Side-chain swaps in a nanobody against a blue copper protein

The target was a blue (type 1) copper domain-containing protein from Pseudomonadota.

Target sequence: MVTTSAYAADEHIVEITGFKFVPATITVKAGDTITWLNKDIAPHTATADDSSFDTGLLKQNESGSITVTENQTIAYFCKFHPSMKASLTVK

Starting nanobody, numbered sequentially along the chain: QVQLQESGGGLVQAGGSLRLSCAASGSSSYIDIPGWYRQAPGKEREFVATITNYSNILYADSVKGRFTISRDNAKNTVYLQMNSLKPEDTAVYYCAVTLWDPETGSYDTEYWGQGTQVTVSS

Modelled complex:
Amino acid sequence: MVTTSAYAADEHIVEITGFKFVPATITVKAGDTITWLNKDIAPHTATADDSSFDTGLLKQNESGSITVTENQTIAYFCKFHPSMKASLTVK
Amino acid sequence: QVQLQESGGGLVQAGGSLRLSCAASGSSSYIDIPGWYRQAPGKEREFVATITNYSNILYADSVKGRFTISRDNAKNTVYLQMNSLKPEDTAVYYCAVTLWDPETGSYDTEYWGQGTQVTVSS
């Protein structure tokens, strides 16, 4: 028996600009990739409230990615600017 | 509206120290996301340091261990203590804050000071 993964993952871009995540909410599928691109001069993170992911520090024009695996909704924030909040929903 | 006033710049010898202050005034009495930035002649403005309410502090690699950011919320003032200064620290230093905008329900990045010159001679 030969098994192959037939699922083509989508990539979703979240821009970090003006101390905001854009878009602030997204819906994605399990197996998809989410990429944060920081356009601010200030460095930022995308850090899950439940600690399930943290991009680490993203300097201007740096990016970080995760692959999502479980149906759930995860709130996240920038740990250096905690009022910068967003969420993602995995279906 | 918020106005920011930087002070504390000047001319100093290499190895010396300066303390920058940034006082906020205007329609808001609360600094939420303060940061220091700098721009050297002919270069792009760059990040120096930022501080949150929960002791999350971040420095640019080039200043880590030499500069200390702090804040006094009662005075709406943010400080940058600069020790062991080098000629490459010569720049105009800007403070920037992001304040709550109740009309949009989000923070705004538009409040910058006028800048204060720091010159470090060899």

All structures and binding outcomes described here were computed rather than measured.

The first mutant carried T98D in the nanobody's CDR3, and predicted affinity decreased. The swap replaced a small, neutral side chain with a charged one. Neither the start nor the mutant could be placed reliably on the target, so no contact explained the loss.

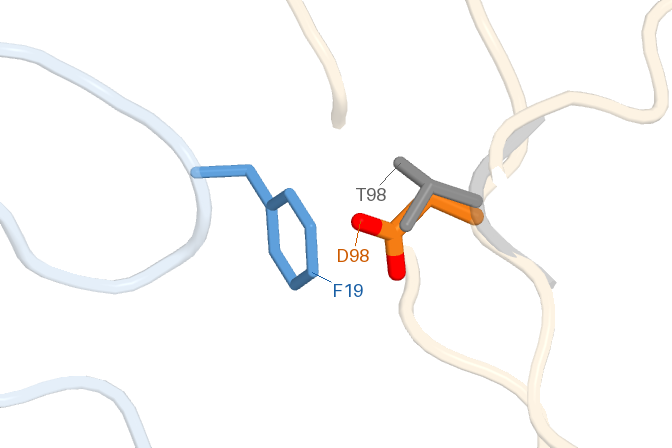
T98D near target F19, with the old side chain gray, the new one orange and target residues blue. Only one of the repeated predictions is pictured each time, with dashes for its possible hydrogen bonds; the discussion ignores those that don't recur across predictions.

Pairing D32G in CDR1 with L58E in CDR2 also lowered predicted affinity. One swap removed an acid, and the other put an acid in place of a hydrophobic group. The pose remained uncertain, and their effects could not be separated.

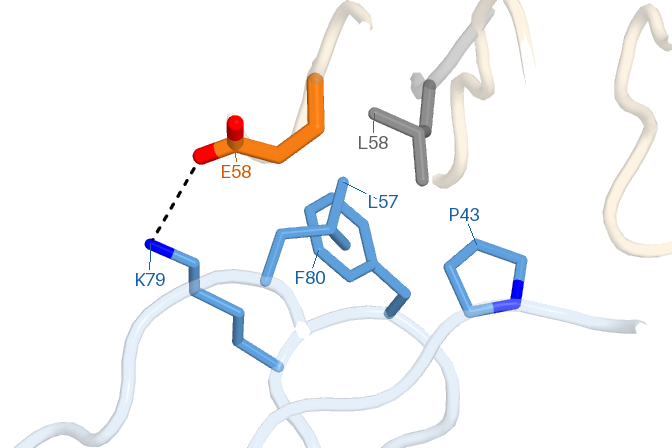
L58E with target P43, L57, K79 and F80.

With D32Y alone, predicted affinity decreased. An aromatic ring in place of the short carboxylate still gave no dependable model of the complex.

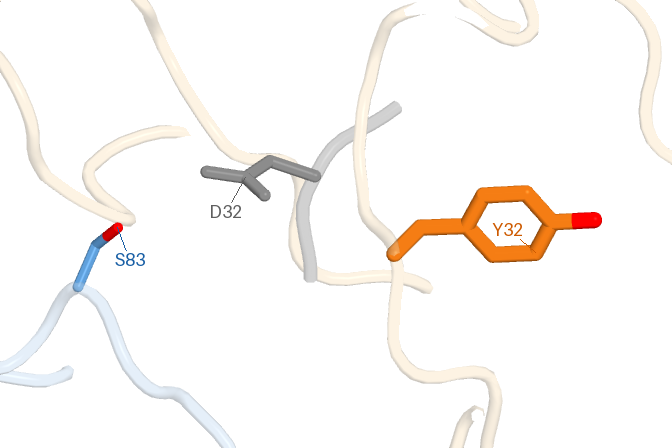
D32Y beside target S83.

The next mutant combined D32L with Y107H in CDR3, and predicted affinity fell, again without a settled pose. Glycine, tyrosine and leucine at binder position 32 had now all appeared in poorer mutants, which suggested keeping the aspartate, though only tyrosine was tested alone.

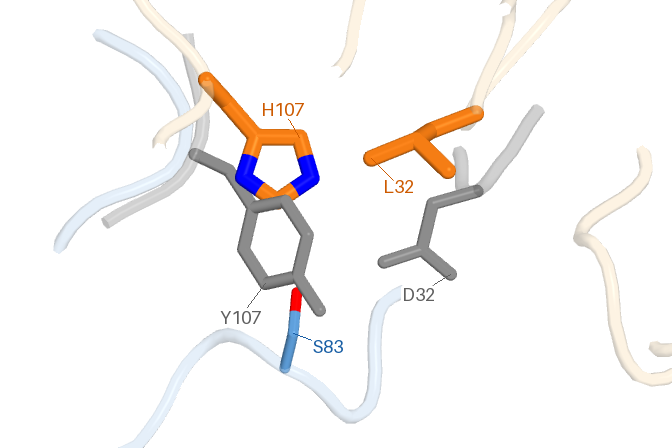
Y107H and D32L with target S83.

I33Y in CDR1 with T109Q in CDR3 left predicted affinity about the same. Both side chains grew, but the binding mode stayed unresolved.

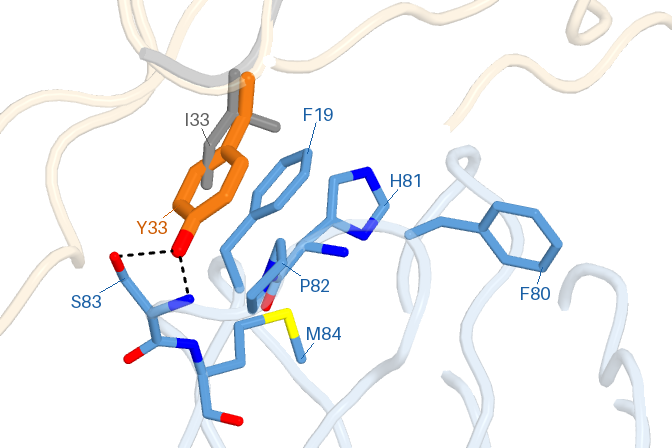
I33Y with target F19, F80, H81, P82, S83 and M84.

Two CDR2 swaps, S55G and I57T, likewise made little difference to predicted affinity. Trimming these side chains produced no trustworthy pose, and the starting nanobody remained the parent sequence.

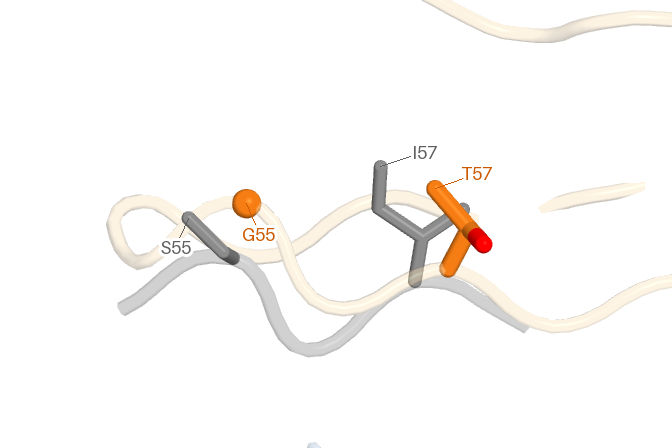
I57T and S55G, with no target residue close enough to draw.

W100Y and G105D, both in CDR3, increased predicted affinity greatly. A defined complex emerged, with binder Y100 resting against target S83 and binder D105 forming a salt bridge to target K85. The smaller ring may have fitted more easily, and the new acid offered the lysine a complementary charge, but neither swap was tested separately. This mutant became the parent sequence.

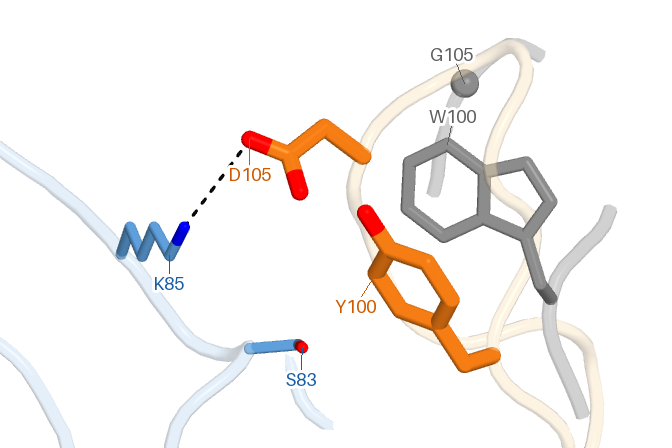
W100Y and G105D with target S83 and K85.

T52D in CDR2 brought a large increase in predicted affinity. The threonine had packed against target F80, whereas the aspartate only grazed F80 and P82, so the gain seemed to arise elsewhere. Binder I33 now lay against target F19, framework residue F47 met target A42, and binder T50 hydrogen-bonded to target H81. Meanwhile the contacts from Y100 to S83 and D105 to K85 disappeared, as did binder Y107's packing on target F19. I took this to mean that the nanobody had shifted to a better seat, relying more on CDR1, CDR2 and the framework. D52 was carried forward.

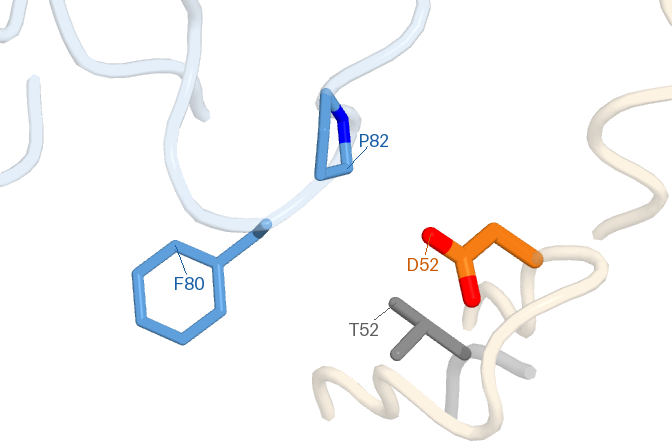
T52D beside target F80 and P82.

Combining D52Q with I57G in CDR2 decreased predicted affinity sharply. Binder Q52 packed against target P82, while G57 gave up the isoleucine's light touch on target F80. Binder F47 came away from target I41 and A42, and the hydrogen bond from T50 to target H81 broke, although binder Y107 picked up target F19 and M84. Glycine may have loosened the strand that presents CDR2, but this pair alone could not show which swap was responsible.

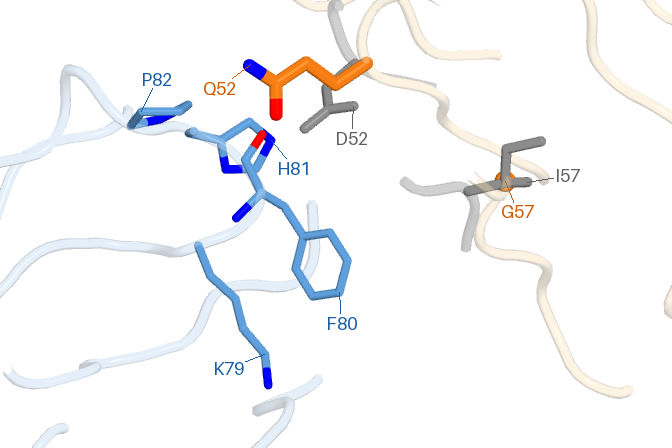
D52Q and I57G with target K79, F80, H81 and P82, the old binder overlaid on the new pose.

For D52R together with E110R in CDR3, predicted affinity dropped steeply. In the parent sequence, D52 had brushed target F80 and P82, and E110 had packed against target F19. With both acids turned into long, positive side chains, no reliable pose survived. Bulk or charge at either site could have been the cause.

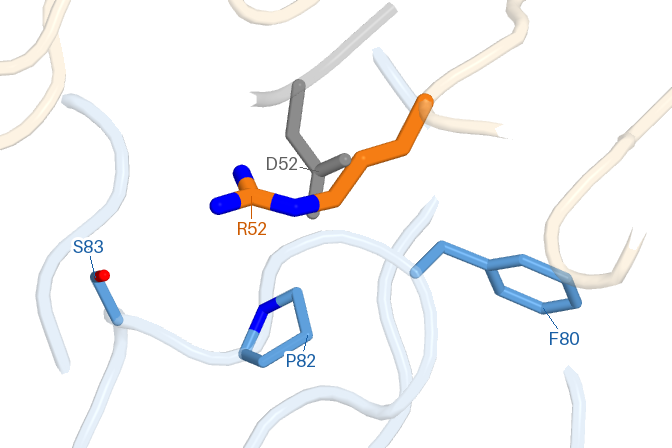
D52R near target F80, P82 and S83.

The CDR2 mutant carrying T50S and N56M showed a large decrease in predicted affinity. Binder M56 packed on target F80 as the asparagine had, but S50 made only glancing contact with target H81, where the threonine had formed a hydrogen bond. Serine keeps the hydroxyl, so the missing methyl group may have helped to aim it. New contacts from binder Y100 to target S83, and from Y107 to target F19 and M84, did not compensate.

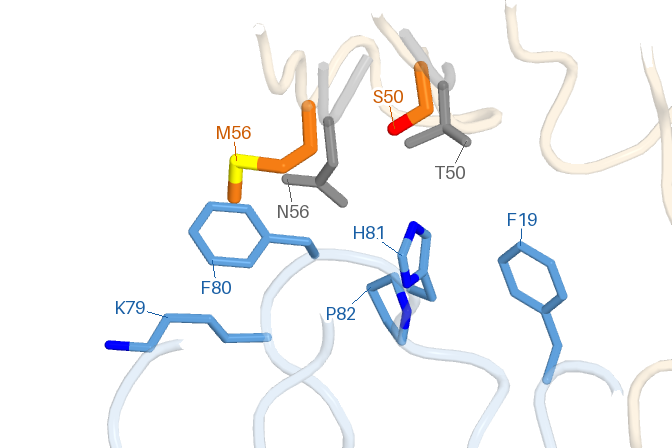
N56M and T50S with target F19, K79, F80, H81 and P82.

When D52Q was paired with Y107V, predicted affinity increased. Where the aspartate had only skimmed the surface, binder Q52 packed against target H81 and S83 and hydrogen-bonded to both the backbone and side chain of S83. Glutamine reaches farther than aspartate and can donate as well as accept hydrogen bonds, which plausibly suited this polar spot. Binder V107 lost the tyrosine's packing on S83 but kept the backbone hydrogen bond to target K20, and binder N56 gained a hydrogen bond to the backbone of target K79.

Since D52Q had also appeared in a much poorer mutant, its value probably depended on its surroundings. Keeping I57 may have mattered, or the smaller valine may have cleared room at target S83. Both swaps entered the parent sequence.

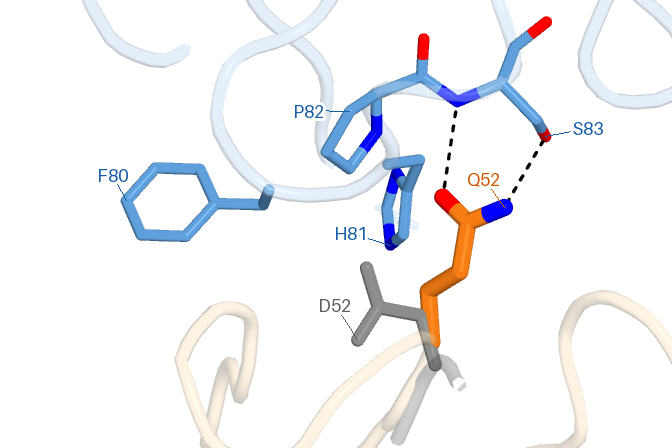
D52Q with target F80, H81, P82 and S83.

I33V with N56I decreased predicted affinity markedly. Binder I33 had bridged target F19 and H81, but valine, one carbon shorter, reached only H81. Binder I56 still lay on target F80, yet lost P82 and, having no amide, the hydrogen bond to K79. Binder F47 also left target A42, and T50 and Q52 lost contacts with H81. Salt bridges appeared from binder D61 to target K59 and from D105 to K85, and Y100 returned to S83, without making up the difference.

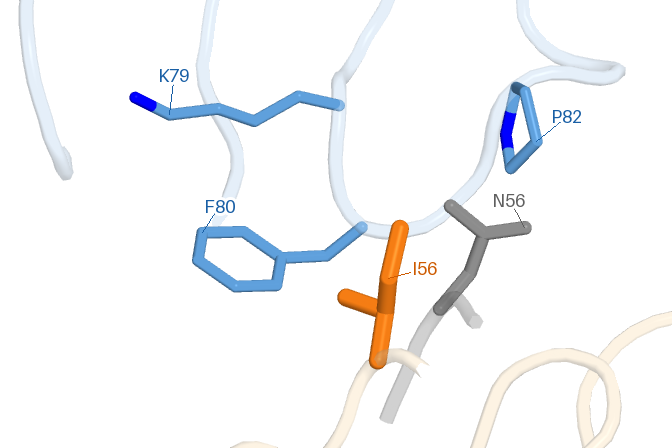
N56I with target K79, F80 and P82.

Predicted affinity was also far lower with S29H and I33V, both in CDR1. Binder position 29 had no persistent contact before or after, while V33 again fell short of target F19. The hydrogen bond from binder T50 to target H81 went, along with Q52's packing on H81 and its bond to the S83 backbone. Binder V107 instead bonded backbone to backbone with S83 and packed on target M84, suggesting that the nanobody had slipped.

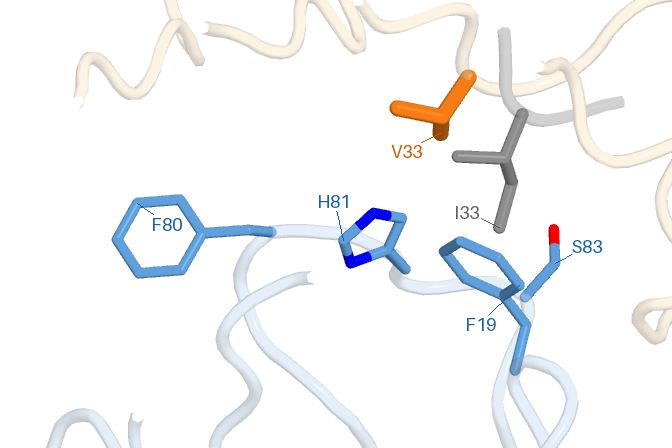
I33V with target F19, F80, H81 and S83.

Putting I33V together with L99D in CDR3 led to a large fall in predicted affinity. Neither leucine nor aspartate at binder position 99 held a lasting target contact. V33 once more missed target F19, and binder Q52 lost its packing on H81 and both hydrogen bonds to S83. The salt bridges to target K59 and K85 reappeared, as did Y100's contact with S83. I33V was never tested alone, but the same losses at F19 and Q52 with three different partners suggested that the isoleucine helped hold the interface in register.

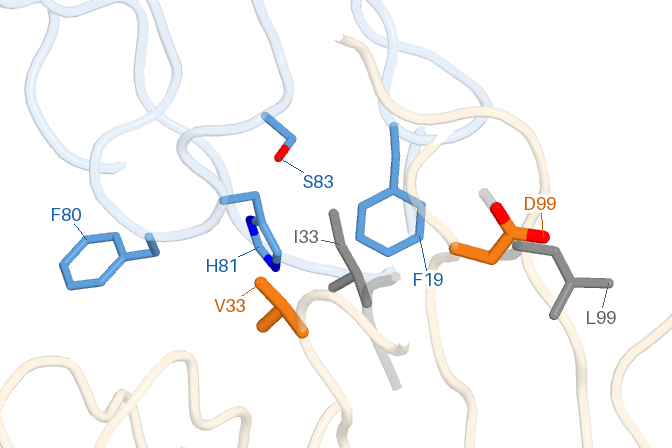
I33V and L99D with target F19, F80, H81 and S83.

V107E on its own decreased predicted affinity greatly. The valine's backbone had hydrogen-bonded to target K20, and with glutamate the complex no longer had a credible pose. Both tyrosine and valine had supported that bond, so I suspected that charge mattered more than size here, though the contacts could not confirm it.

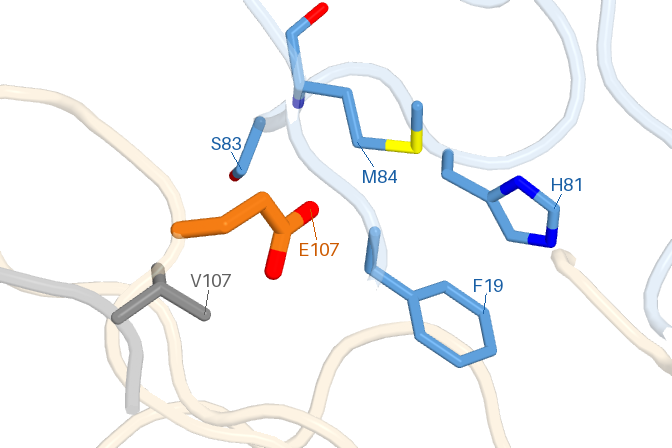
V107E near target F19, H81, S83 and M84.

The best design was the mutant that introduced Q52 and V107. Relative to the start it carried T52Q, W100Y, G105D and Y107V, with far higher predicted affinity and a confidently modelled interface.

Final sequence: QVQLQESGGGLVQAGGSLRLSCAASGSSSYIDIPGWYRQAPGKEREFVATIQNYSNILYADSVKGRFTISRDNAKNTVYLQMNSLKPEDTAVYYCAVTLYDPETDSVDTEYWGQGTQVTVSS

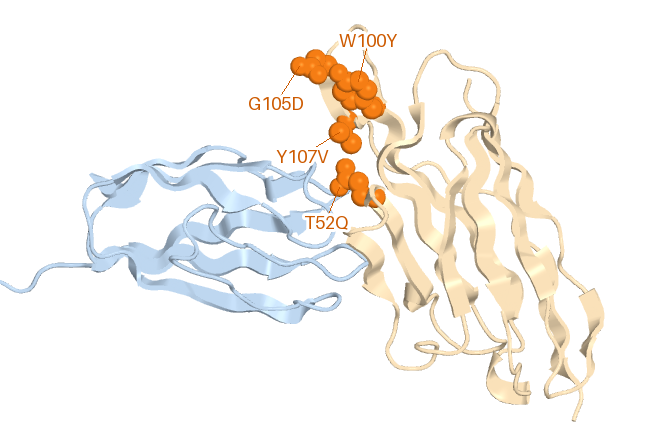
The final complex, with the target pale blue, the binder pale orange and side chains that differ from the start as orange spheres.

The predictions favored a binder that covered the target's exposed hydrophobic loop residues while satisfying the polar groups between them. Target F19 was covered by binder I33, T98 and E110, with full-length isoleucine preferred at 33 to span F19 and H81. The target's I41, A42 and P43 took the framework aromatics Y37 and F47, with R45 also against I41, while hydrophobic binder L58 lay across target P43, L57 and F80.

Along the target's K79 to S83 loop, the models favored polar side chains of the appropriate reach: binder T50 to bond with H81, Q52 and D32 with S83, and N56 with the K79 backbone while packing on F80 and P82. Binder position 107 did best uncharged, with its backbone bonded to target K20. Y100 and D105 came with the first defined pose but were not among the final contacts.

The predictions argued against acids at binder 98 and 107 and, less directly, against shortening I33 or T50, hydrophobic replacements for D32 or N56, and glycine at 57. Binder E110 sat close to the like charge of target D40, but reversing it alongside D52R lost the pose. Salt bridges to target K59 and K85 were no substitute, in these models, for the packing and hydrogen bonds around F19, H81 and S83.